Our target is a ChrB N-terminal domain-containing protein from Gammaproteobacteria: MKLWLALVIGLPTANATARMRAWRTLKASGAAVLRDGVYLLPHSQDCLETFQAVEHDILAINGTAYLLPVHDPDGERFAPLFDRREDYMQLHEDIERCLSQLTSQTAQASIKHARKLRKAMTSLNKIDFFPGEVRSQVSAKLSELEQSCASVMTH

Our starting design is a minibinder of 65 residues: MSIEDLTEEEREEFEENVDDMEDADDSELREKIRFIRRELREDPDDPFLKELLKRAKEIYRRQQQ

Folding the sequences together gives this model.
Amino acid sequence: MKLWLALVIGLPTANATARMRAWRTLKASGAAVLRDGVYLLPHSQDCLETFQAVEHDILAINGTAYLLPVHDPDGERFAPLFDRREDYMQLHEDIERCLSQLTSQTAQASIKHARKLRKAMTSLNKIDFFPGEVRSQVSAKLSELEQSCASVMTH
Amino acid sequence: MSIEDLTEEEREEFEENVDDMEDADDSELREKIRFIRRELREDPDDPFLKELLKRAKEIYRRQQQ
Repeated sequence: MKLWLALVIGLPTANATARMRAWRTLKASGAAVLRDGVYLLPHSQDCLETFQAVEHDILAINGTAYLLPVHDPDGERFAPLFDRREDYMQLHEDIERCLSQLTSQTAQASIKHARKLRKAMTSLNKIDFFPGEVRSQVSAKLSELEQSCASVMTH
Repeated sequence: MSIEDLTEEEREEFEENVDDMEDADDSELREKIRFIRRELREDPDDPFLKELLKRAKEIYRRQQQ
């Protein structure tokens, strides 16, 4: 029986910067939103630390926060909420487009774009809690783009 | 009201959000703008939120060009 983490929060009306920080952290964590104020992550050490940090920030500004270990009601409802396949496929298409546009005359623009794509890949990997073959395929394609950019710059 | 009027804590959070927005795609940026607008409905005169919305709109307009 697989454990998950639920974070149930109520933000206070004061301290807009703390509210924005909590929202930004939760969005970056890859948490699924079950409903307003209820967030879900897999039960891993990194996810626990993330939710604990949000919990502490909210409590420090007199909000309410409960961090609860929970079970999936029928064992198969939560994992699909973290499926990143469509995100990886979009990134793959963007990488292919950048590759197709790479020439010695467009090299500087394509290199800047490739750096943005690497940053996007890194961010997506951080929230890909159940990685599969598509991640490896897109990672290889991004490496191909980066090698092509480096080759154009040296010649 | 200008970014110089923000507290040190507010400025730090402002800069983190600007960094995120500069790297965001269209749907992420629109979601952040919606969130800031929702927060402003509850606190319409908050200077941090007002400056952040102003900057978010500037970034959004630039990305549409």

The site is mostly helical. The target's A16, T17, M20 and W23 offer a surface to pack against, surrounded by its positively charged R19, R21, R24 and K27, and a separate stretch of the target contributes K119. The binder meets this site with three helices.

Everything we say here about binding, structures and outcomes alike, comes from computation rather than measurement. Each mutant is made from, and compared with, the best design so far, which we call the parent.

We begin with F48L, which is predicted to be affinity-neutral. In the binder's third helix, F48 lies across the target's A16, T17 and M20, while the smaller leucine reaches only T17. New contacts elsewhere, including a salt bridge from binder E16 to target R24, may compensate. We keep the parent.

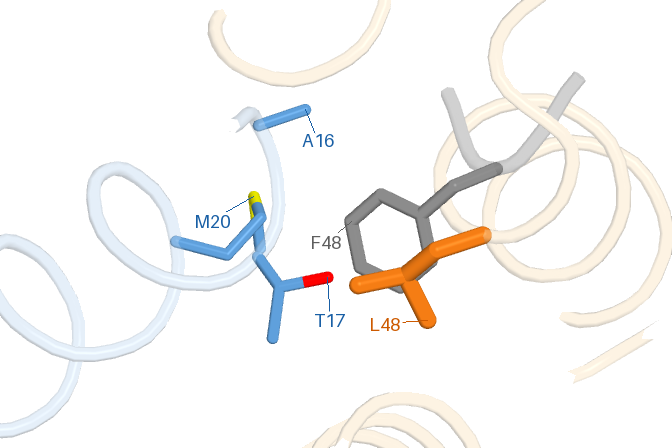
F48L beside target A16, T17 and M20, with the old side chain gray, the new one orange and target residues blue. Each close-up shows one of several predicted models, with close polar atoms joined by dashes; a bond that most other predictions lack is treated as absent in the text.

Given F35N and R38K, both in the second helix, the mutant is expected to fall far short of the parent in binding. F35 rests against the target's M20 and W23, whereas R38 has no lasting contact. The mutant cannot be placed reliably, so we can only infer that trading an aromatic ring for a small polar amide is the larger problem. Neither change is kept.

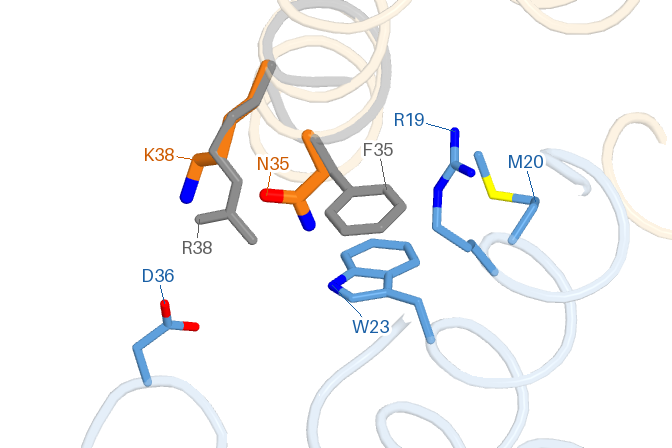
F35N and R38K, overlaid on the parent's pose, with target R19, M20, W23 and D36.

Following D25L and E42K, the binder is predicted to bind more strongly. The loop aspartate at 25 has no steady partner, but leucine settles against the target's K116, L117 and A120. Position 42, in the second helix, stays unengaged, while binder E16 and D20 gain salt bridges to target R24. The added hydrophobic packing is a plausible cause, though the changes are not tested apart. This mutant becomes the parent.

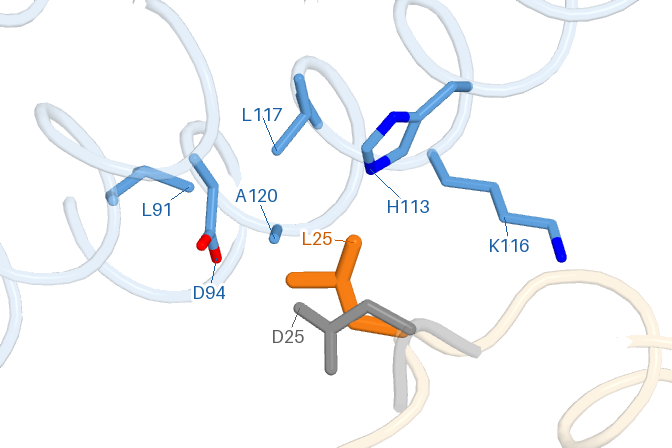
D25L, with the old binder overlaid on the new pose, near target residues including K116, L117 and A120.

Should A24E be adopted, we expect the target to be held far more weakly. This loop alanine only grazes the target's K116. Glutamate might seem a natural partner for lysine, yet it finds no stable contact, and the binder takes a different pose. Perhaps the loop cannot accommodate a long polar side chain here. Alanine stays.

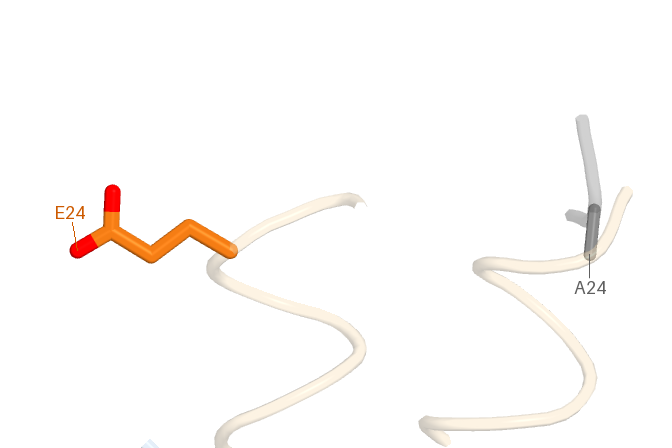
A24E, with the old binder overlaid on the new pose and no target residue near enough to draw.

Introducing E31L and D43Y sharply lowers predicted binding. In the second helix, leucine gives up the salt bridge from E31 to target K27. The loop tyrosine finds new packing against target T13 and R19, but binder N17 and I36 both leave target M20. Contact at the edge apparently fails to repay these losses, and we discard both changes.

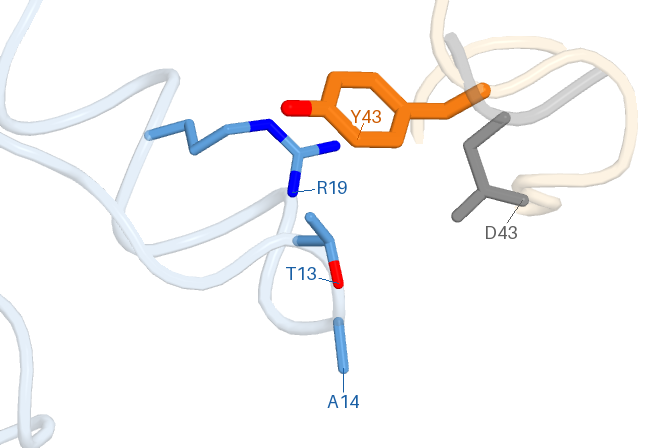
D43Y with target T13, A14 and R19.

The K32R mutant, set against the parent, is modelled as a stronger binder. Lysine in the second helix touches the target's W23, and arginine keeps that contact while also reaching M20. Both sit close to the like charge of target R24, so the gain probably comes from packing by the longer side chain with its flat guanidinium group. We carry R32 forward.

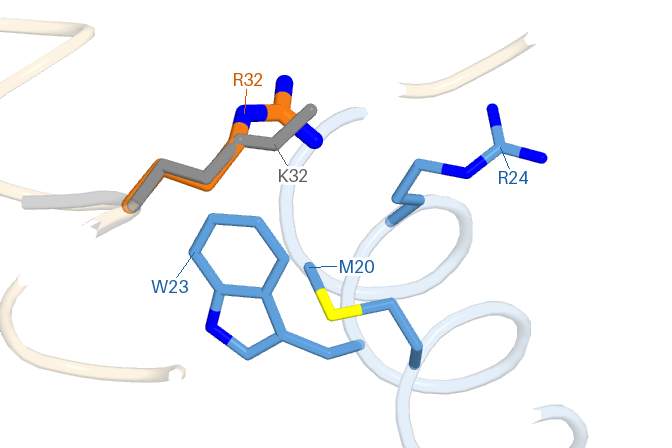
K32R with target M20, W23 and R24.

For D20F with D46Y, the computed verdict is strongly affinity-reducing. In the first helix, D20 forms a salt bridge with target R24, and phenylalanine offers no contact in its place. The loop tyrosine leans on target A16, which aspartate only brushes. Meanwhile binder R32 and L52 come away from target M20, which may matter more than the missing charge. The parent stands.

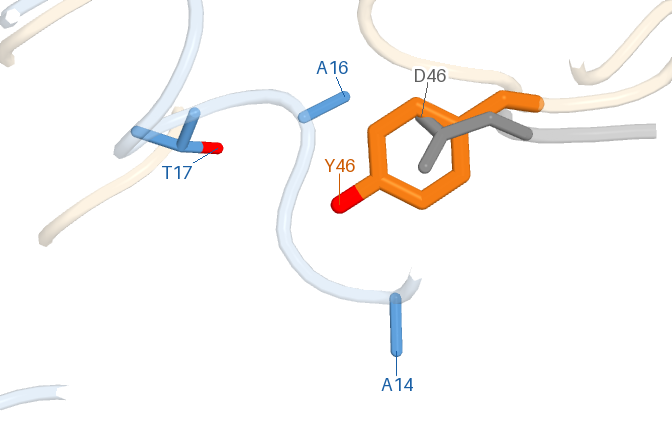
D46Y with target A14, A16 and T17.

Given E16R, the mutant is expected to roughly equal the parent in binding. This first-helix position loses its salt bridge to target R24, as does binder D20. The arginine lies against R24 instead, close to its positive charge and that of target R21. The contacts do not explain why this costs so little. We retain E16.

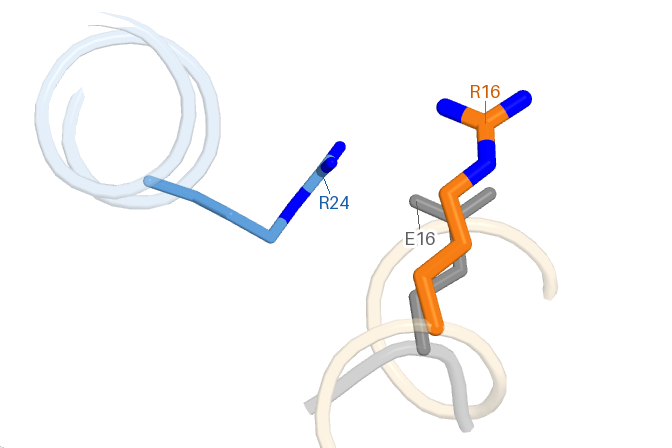
E16R with target R24.

Following E16D and D46F, the binder is predicted to bind more weakly. The shorter acid still pairs with target R24, and the loop phenylalanine spreads over target T13, A14 and A16, while binder E10 loses touch with target T17. The cause is unclear, but added packing evidently does not guarantee a gain. We keep neither change.

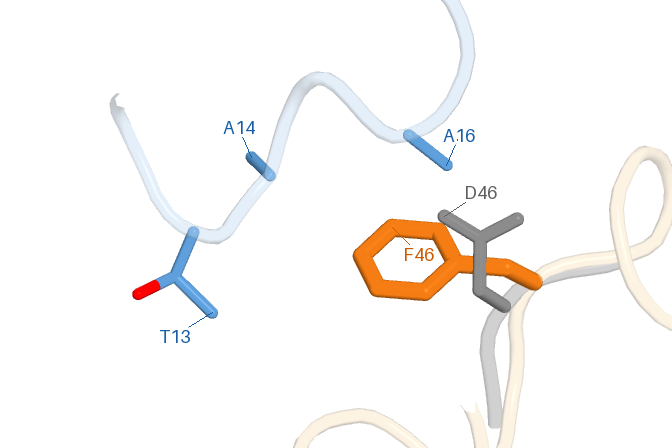
D46F with target T13, A14 and A16.

Should A24V be adopted, the target is expected to be held about as tightly. Like alanine, valine just skims target K116. Binder N17 gains contact with target R24 as binder D20 loses its bridge there. Compared with glutamate, a compact nonpolar residue seems easy for this loop to accept. The parent is unchanged.

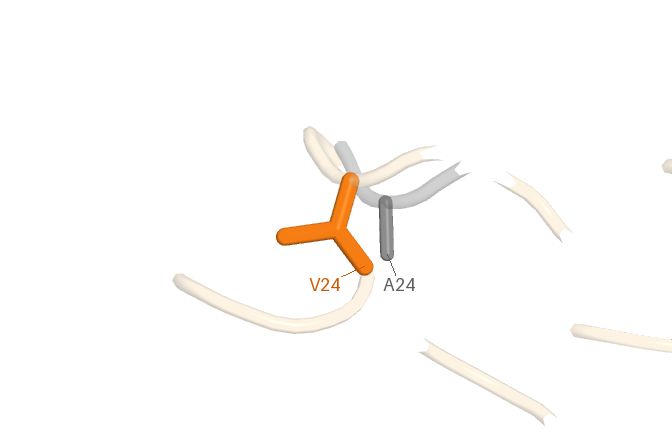
A24V, with no target residue near enough to draw.

Introducing E13V and D23E, both in the first helix, leaves predicted binding essentially intact. Valine still touches target T17, but gives up the glutamate's salt bridges to target R21 and R24 and its hydrogen bond to the R21 backbone. E23 stays against target K119 without the former salt bridge. These charge pairs may be worth little, as is common where water competes for them. We stay with the parent.

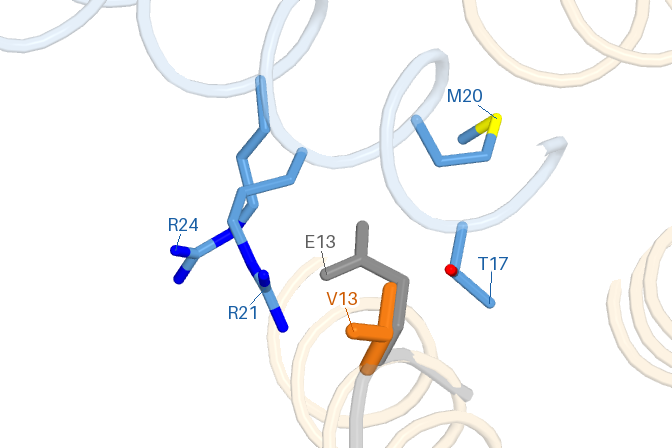
E13V with target T17, M20, R21 and R24.

The L52Q mutant, set against the parent, is predicted to be a far weaker binder. From the third helix, L52 presses on target M20, and with glutamine no dependable pose emerges. The two side chains are similar in size, which suggests that the nonpolar character is what counts beside this methionine. Leucine stays.

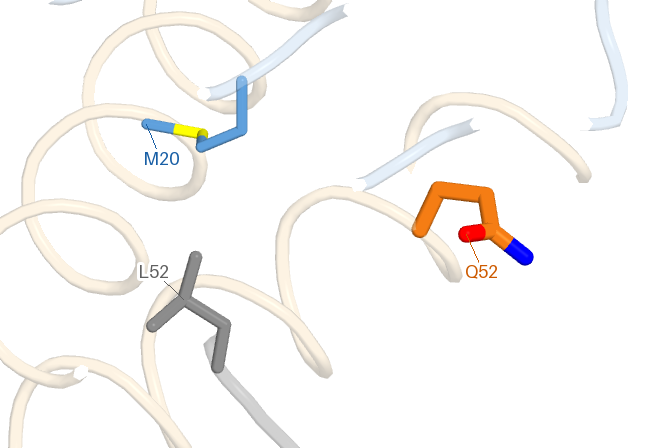
L52Q, overlaid on the parent's pose, with target M20.

E13M together with R32Y is computed to be affinity-reducing. Methionine keeps packing with target T17 and R21 but loses the polar contacts. Tyrosine still meets target M20 and W23, and even hydrogen-bonds to R24. Since the mutant with valine at 13 tolerates similar losses, suspicion leans toward replacing R32, though this pair cannot settle the matter. Both changes are dropped.

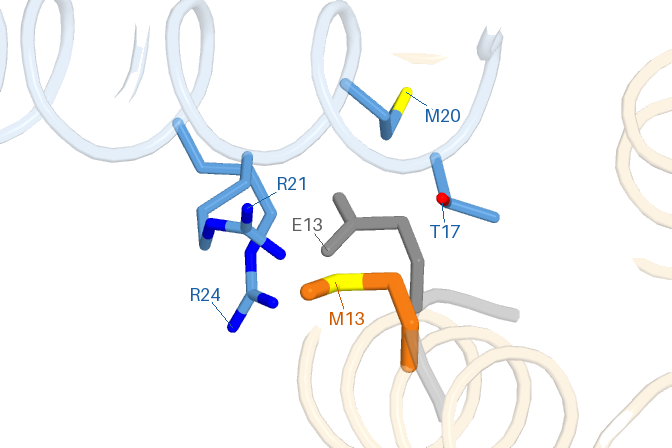
E13M with target T17, M20, R21 and R24.

Given D20E and D43N, the mutant is expected to surpass the parent in binding. Glutamate preserves the salt bridge to target R24, and the loop asparagine, like the aspartate before it, hardly reaches target T13 and A14. A longer acid might pair more comfortably, but the contacts show no clear reason for the gain. Both changes enter the new parent.

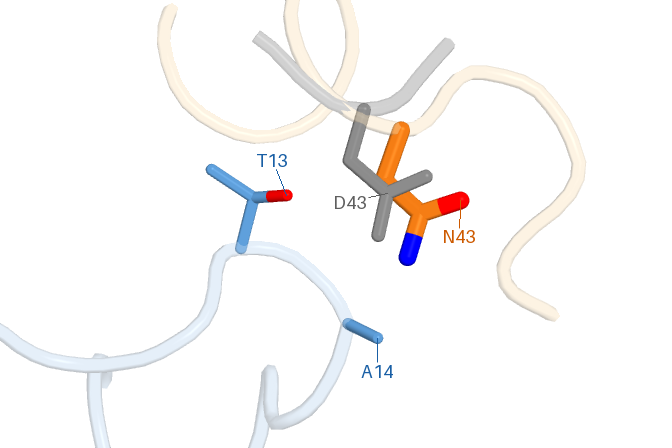
D43N with target T13 and A14.

Following E22Q and A24Q, the binder is predicted to bind much more weakly. In the parent, E22 in the first helix and A24 in the loop make only glancing contact with target K116, and the mutant has no trustworthy pose. The result echoes A24E, hinting again at trouble with a long polar residue at 24, although E22Q may contribute. We take neither.

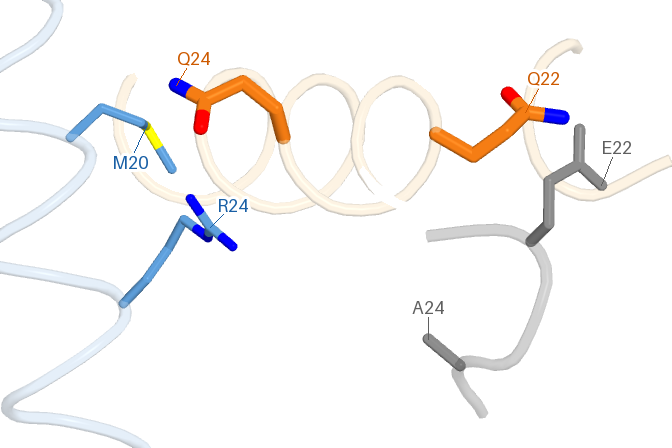
E22Q and A24Q, overlaid on the parent's pose, with target M20 and R24.

Should E12K and E15Y be adopted, we expect the target to be held about equally tightly. Neither of these first-helix positions engages the target steadily, before or after, which probably explains why a reversed charge and a new ring make so little difference. The parent remains.

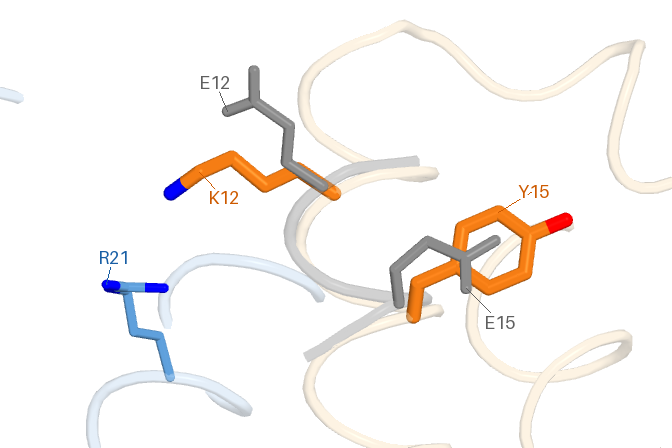
E12K and E15Y with target R21.

Introducing E13Q and D46R leaves modelled binding about where it is. Glutamine keeps the packing on target T17, M20 and R21 and, lacking the salt bridges, hydrogen-bonds to target R24 and the backbone of T17 and R21. The loop arginine lies along target T13, A14 and A16 and bonds to the T13 backbone, but approaches the like charge of R19. Gains and losses may cancel, and we keep the parent.

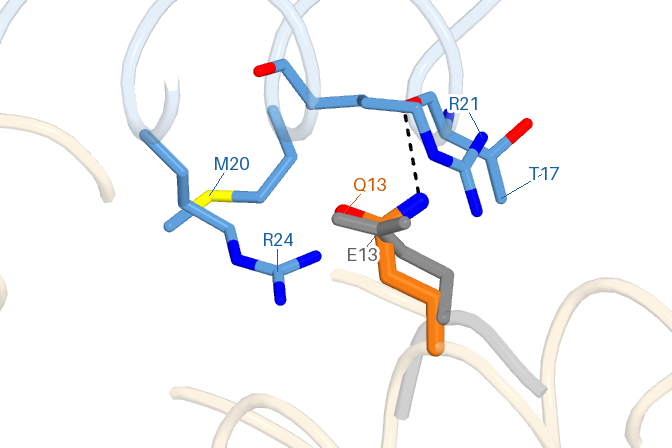
E13Q with target T17, M20, R21 and R24.

The mutant with E13D and D23A, set against the parent, is predicted to be a weaker binder. Aspartate still touches target T17 and pairs with R21, but no longer reaches M20, R24 or the R21 backbone. Alanine contacts target K119 without a salt bridge, and binder F48 slips off target A16. Shorter reach at either position could be responsible. Neither change is kept.

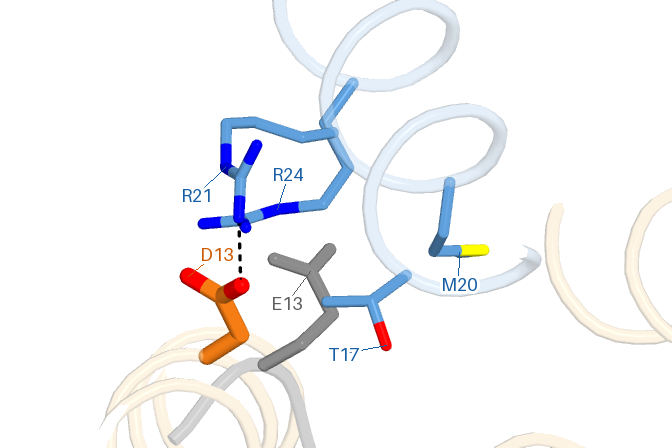
E13D with target T17, M20, R21 and R24.

The best design overall therefore carries D20E, D25L, K32R, E42K and D43N: MSIEDLTEEEREEFEENVDEMEDALDSELRERIRFIRRELRKNPDDPFLKELLKRAKEIYRRQQQ

It is predicted to bind far better than the starting design, and its interface is modelled with confidence.

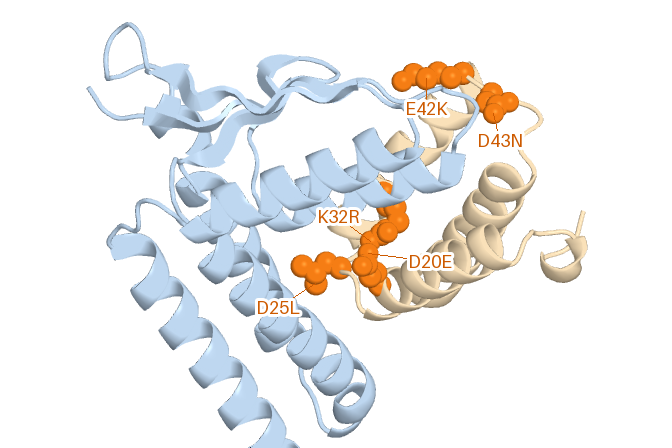
The final complex, with the target pale blue, the binder pale orange and side chains that differ from the start as orange spheres.

So what does this target want? The predictions favor a largely nonpolar core around its M20 and W23, supplied by binder F35, I36 and L52, with arginine preferred over lysine at 32. Binder F48 and L49 extend that core toward target A16, and leucine also serves at 48. The favored design adds a second hydrophobic anchor, L25, against target K116, L117 and A120.

Around the core, the favored design sets acids against the target's bases: binder E13 and E16 with R21 and R24, E20 with R24, D23 with K119, E31 with K27, and E39 with R19. Several of these pairs appear dispensable, notably those from binder positions 13 and 16.

The predictions argue against polar residues at binder position 52 and probably 35, and against long polar ones at 24, where alanine or valine fits. They also give no support to aromatic residues at loop positions 43 and 46. Although these appear only alongside other changes, each such mutant gains packing at the edge, loses contact with target T17 or M20, and is expected to bind more weakly.